# Fitting a minibinder to a Pyrococcus HEPN protein

The binder covers a mostly helical surface of a HEPN domain-containing protein from Pyrococcus, where aromatic side chains lie among charged residues and flanking loops. The binder itself has 65 residues and two helices. All structures and outcomes here are computed, with effects on binding inferred from modelled complexes rather than measured.

Target sequence: MPSRAERVNQMNPSKFIQKLKEFVVSKNYELDEVFIRRAISALYFSLFIFWANKKYFLENRPGQGSNQDYFPFRMFLQDMISSALDREIIFLHVYRVASDHYALNPTIVKIYGEEKRIIGKKKIEVKIDREALKKAIDSAEEILKALTNEDFSN

Starting binder: MKEEKKKELKKVLAKLFKENVKAELRFFKDFESSTKNPSHKKLIKEEIKVSKKDPEKFMKQLEKL

Co-folded model of the target and the binder:
């Protein structure tokens, strides 16, 4: 039977990012906020699941010994910041929160708890539009590039 | 862009979105079942509830583009 990591690892972040980029860059499509929100959320989670397969499950198995990080989202955020991808991951993290947890047309995302300490801000202004999706795609490409290099084997 | 290529790109993208939603739900359900921490279980259940979208409604919207 395939392991949990093998099942999660079947996600295809490279092709999704490429096709989404083609769709957005073509300018042949009017994008509404619902599409943009779903796209940003999918960008974030495709990268998160890819990262989890390559690093989180090898280092911090659920129930095995990582007593300081209960949620892999915080580890993903910290790991990307440690890899000098702070602008990219903070943008994706905040816009994913806006996309999944806020009512339409949000203007501010509030940052709570440990994420406030890691990000260094208690609120961040947002605007969910075509330019935000373009920036999310660019950020996702930079993160995927780092995740596919050998930097994460150390 | 030709209308045939536009339709094909939308088809491929719709399929990839469906695959992403399935993988996200599978990941969260697997994580929920394996964690021993009750507060983590609660947060994961909320993520599943919030992240659960109506994929058929979304696909219909994508076809309109």

Each mutant is built from and compared with the reference, the best design so far. Residues belong to the binder unless marked as the target's.

## 1. What do F17V, D30E and S51N do?

Predicted affinity decreases sharply. In the reference, Phe17 rests against target Phe16, Ala39 and Ala42, Asp30 pairs with target Arg7, and Ser51 has no stable partner. The mutant cannot be placed reliably. Valine may underfill the phenylalanine's site, but no change is tested alone.

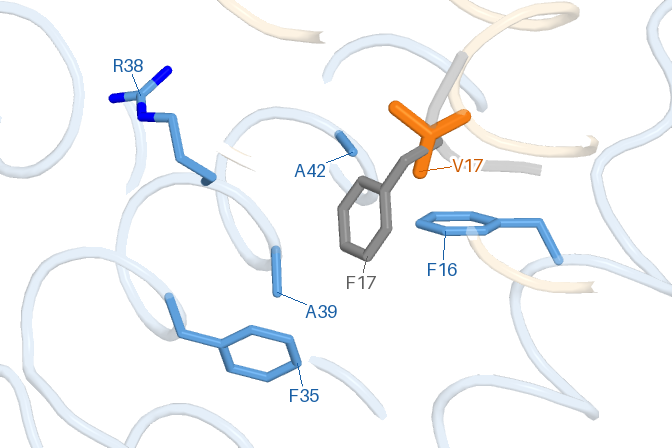
F17V, with the old side chain gray, the new one orange, and target residues including Phe16, Ala39 and Ala42 blue. Here and below, any dashes link polar atoms that lie close in one sampled model; the text counts only contacts that most of the models share.

## 2. How do K6E and K53Q fare?

Predicted affinity is essentially unchanged, so the reference stays. Position 6 trades contact with target Tyr29 for a salt bridge to target Lys27, while position 53 loses its bridge to target Asp100. Gain and loss may cancel.

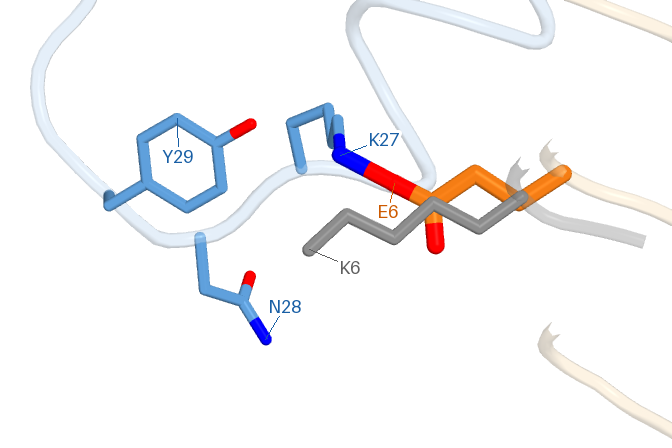
K6E beside target Lys27 and Tyr29.

## 3. What follows from E24M, E47R and Q61N?

These changes decrease predicted affinity, and the binder sits differently. Position 24 moves from target Phe45 to target Phe48 and Ile49, and position 61 loses its faint contacts. Arg47 gives up glutamate's salt bridge to target Arg96 and hydrogen bond to target His101, plausibly through charge repulsion.

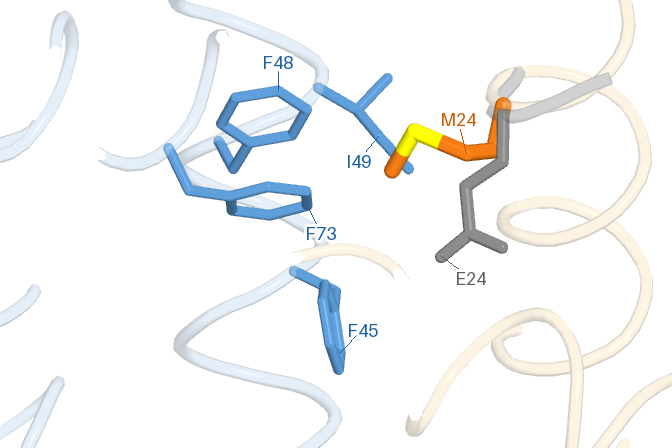
E24M near target Phe45, Phe48 and Ile49, with the old binder overlaid on the new pose.

## 4. What happens with N20I, E24R and D54H?

Predicted affinity increases, and this mutant becomes the reference. Where Asn20 only grazed the surface, Ile20 nestles among target Met11, Phe16, Ala42, Phe45 and Ser46, a largely nonpolar patch that probably suits a hydrocarbon side chain.

Arg24 keeps contact with target Phe45, adding a hydrogen bond to target Ser41 and a salt bridge to target Asp100, which Lys53 releases. His54 lies against target Arg38. All three changes could contribute.

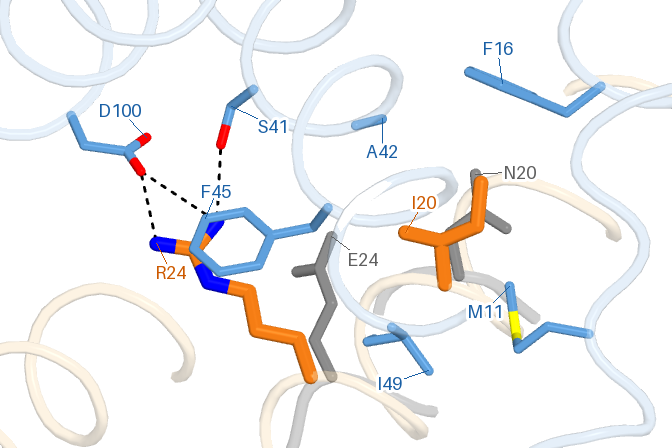
N20I and E24R with target Phe16, Ser41, Phe45 and Asp100.

## 5. Where do F17A and I20N lead?

They bring a large decrease in predicted affinity. Ala17 no longer reaches target Arg38 or Ala42. Asn20 hydrogen-bonds to the backbone of target Ala42 but loses isoleucine's contact with target Phe16. Removing neighbouring hydrophobic groups probably hollows out the interface.

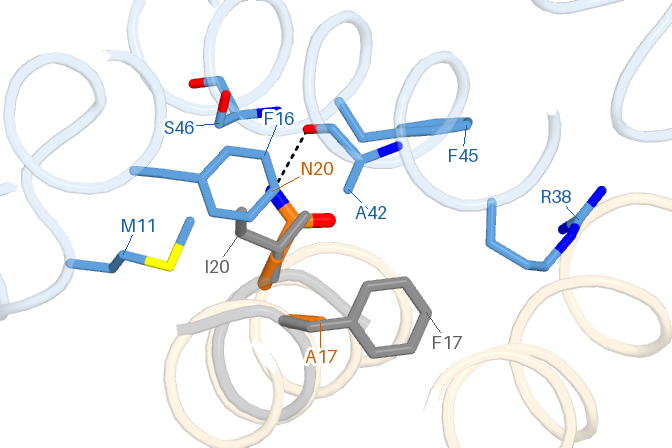
I20N and F17A near target Phe16, Arg38 and Ala42.

## 6. What is the effect of L16G and I20W?

Predicted affinity decreases. Leu16 lay along target Lys15, Phe16 and Lys19, whereas glycine only brushes that phenylalanine and may loosen the helix. Trp20 extends to target Asn12, Pro13 and Ile49 but leaves target Ala42 and Phe45, perhaps because it outgrows isoleucine's niche.

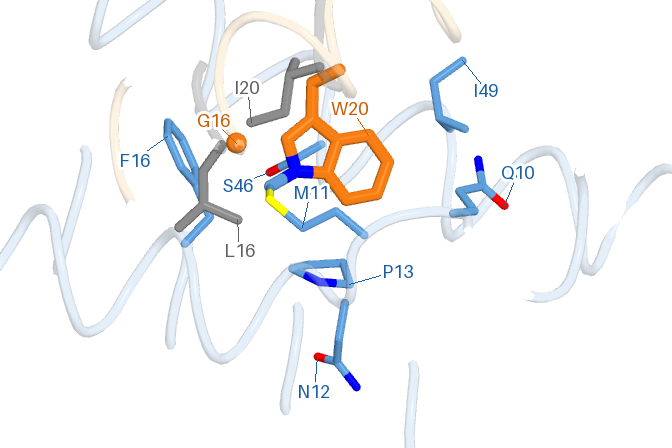
I20W and L16G with target Met11, Pro13 and Phe16.

## 7. How do K36G, N37S and L65E compare?

Predicted affinity decreases steeply, and the binder shifts. Position 36 still lacks a stable partner, and Ser37 gains a hydrogen bond to target Asp69. Glu65 loses leucine's contacts with target Phe23 and Phe35. Either the altered loop or the altered terminus could be responsible.

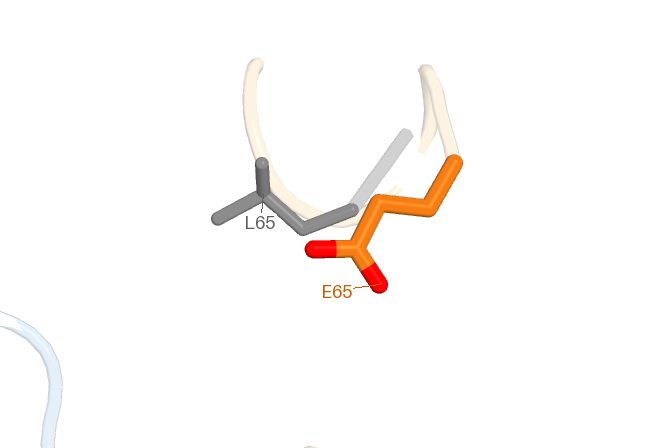
L65E, with the old binder overlaid on the new pose.

## 8. What do K6L, V12E and L65E do?

They leave predicted affinity about level and are not kept. Position 6 moves from target Tyr29 to target Phe23. Glu12 retains valine's contact with target Lys19 and forms salt bridges to it and target Lys15. Here Glu65 stays against target Phe23, so it need not dislodge the terminus.

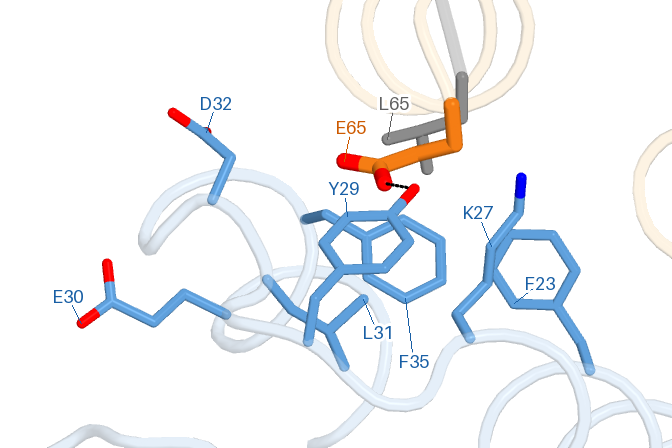
L65E near target Phe23, Lys27 and Phe35.

## 9. What follows from A23E and Q61A?

An increase in predicted affinity makes this the new reference. Glu23 touches target Met11, as alanine did. Ala61 keeps glutamine's contact with target Val34 and adds target Phe35, which Leu62 now also reaches. The smaller side chain may let the helix settle closer, though its effect is not isolated.

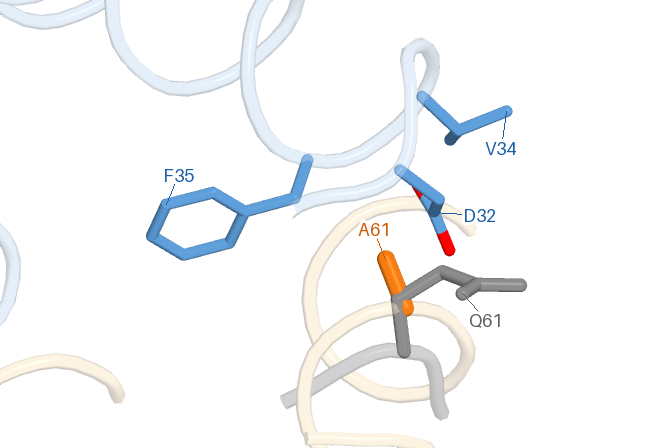
Q61A beside target Val34 and Phe35.

## 10. How do V12E, L43F and L65E fare?

Predicted affinity increases, and all three changes join the reference. Glu12 adds a salt bridge to target Lys19. Phe43 spans target Phe71 and Phe73, where leucine reached only the first. Glu65 preserves leucine's nonpolar contacts while pairing with target Lys27 and hydrogen-bonding to the backbone of target Asp32.

Both glutamates appeared in mutant 8 without a net gain, which points toward the added aromatic ring, although the backgrounds differ.

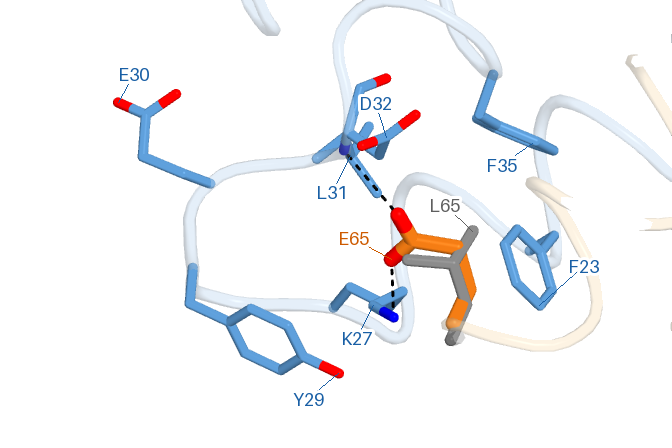
L65E among target Phe23, Lys27, Leu31 and Asp32.

## 11. What happens with S34Q and K36G?

Predicted affinity holds steady, and the reference stands. Neither original residue has a lasting contact, and the replacements only skim the target around its Gly65, probably too lightly to matter.

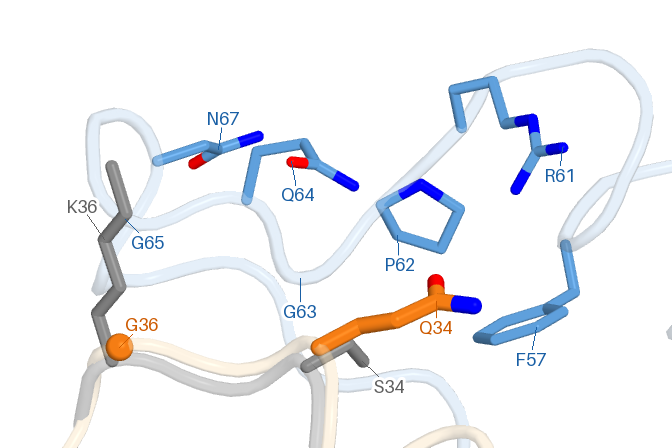
S34Q and K36G near target Pro62, Gln64 and Gly65.

## 12. Where do R26E, K36G and H40L lead?

The result is a decrease in predicted affinity. Glu26 removes a like-charge encounter with target Arg7 but also most of that contact. Previously unengaged, position 36 gains backbone hydrogen bonds to target Ser66 and Asp69. Leu40 touches target Phe71, as histidine did. Losses elsewhere, including Phe27 leaving target Pro72 and Ile44 leaving target Phe73, may outweigh the gains.

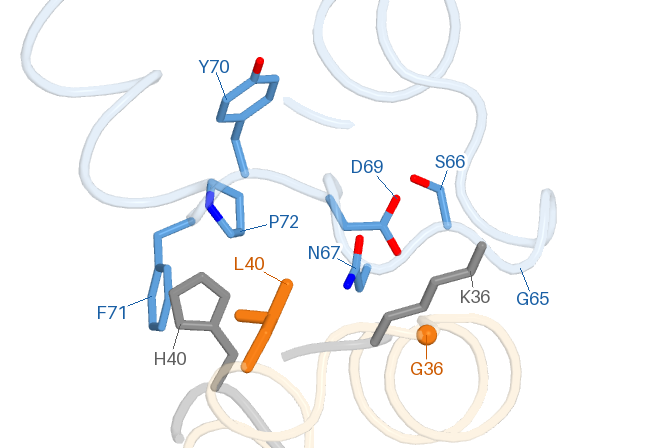
H40L and K36G with target Ser66, Asp69 and Phe71.

## 13. What is the effect of M1S and I20Y?

Together they decrease predicted affinity. Ser1 loses methionine's contact with target Ser26. Tyr20 keeps target Ala42 and Phe45 but loses target Phe16 and Ser46. As with tryptophan, a large ring seems to fit less well than isoleucine, though neither is tested alone.

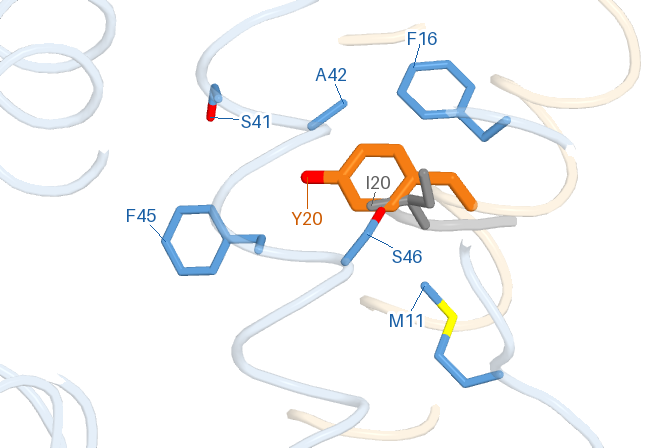
I20Y among target Phe16, Ala42, Phe45 and Ser46.

## 14. How do L16R and F17K compare?

Predicted affinity decreases greatly, and the model finds no dependable binding position. Leu16 and Phe17 both covered target Phe16. Burying charges there is probably costly, especially beside target Lys15 and Lys19.

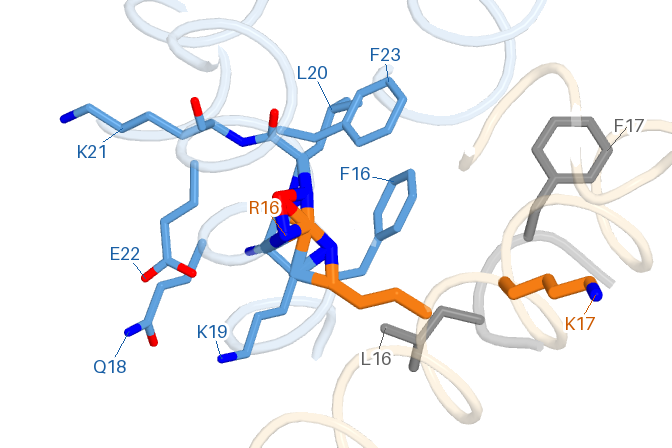
L16R and F17K near target Phe16, Lys19 and Leu20.

## 15. What do F28Y and F58D do?

Predicted affinity hardly moves, so neither change is kept. Tyr28 preserves phenylalanine's contacts with target Phe45 and Phe73. Asp58 gives up target Phe35 but forms salt bridges with target Arg37 and Arg38, which may compensate for the missing ring.

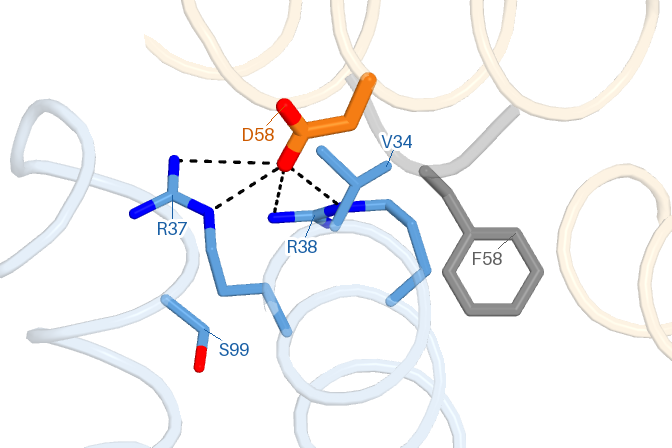
F58D near target Val34, Arg37 and Arg38, with the old binder overlaid on the new pose.

## 16. What follows from S34Q, K36G and H40L?

Predicted affinity decreases. Gln34 now meets target Pro62, Gly36 makes only glancing contact, and Leu40 retains target Phe71. Only H40L separates this design from the neutral mutant 11, implicating leucine. Its own contact does not explain why, but both H40L mutants lose neighbouring contacts with target Pro72 and Phe73.

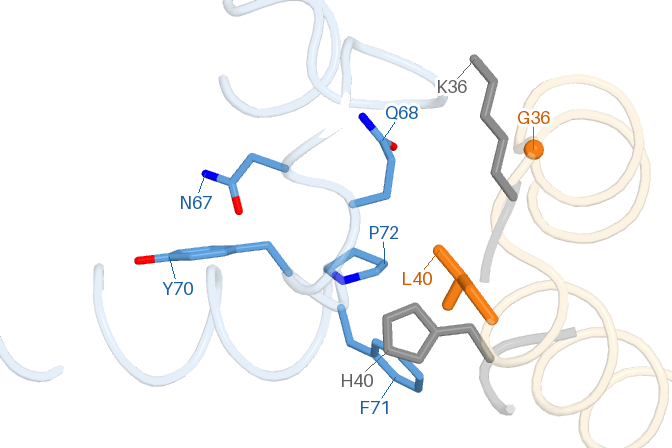
H40L and K36G near target Tyr70, Phe71 and Pro72.

## What does this target want from a binder?

Mutant 10 is the best design, with predicted affinity far above the start. It carries V12E, N20I, A23E, E24R, L43F, D54H, Q61A and L65E.

Final binder: MKEEKKKELKKELAKLFKEIVKERLRFFKDFESSTKNPSHKKFIKEEIKVSKKHPEKFMKALEKE

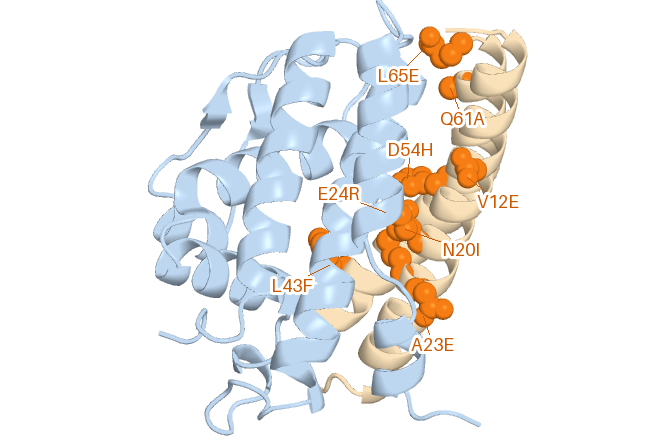
The final complex, with the target pale blue, the binder pale orange and side chains that differ from the start as orange spheres.

The predictions favor a hydrophobic centre, with Leu16, Phe17 and a medium-sized Ile20 around target Phe16. They also favor aromatic residues at positions 28 and 43 beside target Phe73, histidine at 40, and a small residue at 61 facing target Val34 and Phe35. Around these, the preferred design pairs Glu12, Glu47 and Glu65 with target Lys19, Arg96 and Lys27, while Arg24 hydrogen-bonds to target Ser41.

Most of these preferences are inferred from grouped changes. With that caution, the predictions argue against shrinking or charging positions 16 and 17, placing asparagine or a large ring at 20, putting leucine at 40, or reversing the charge at 47.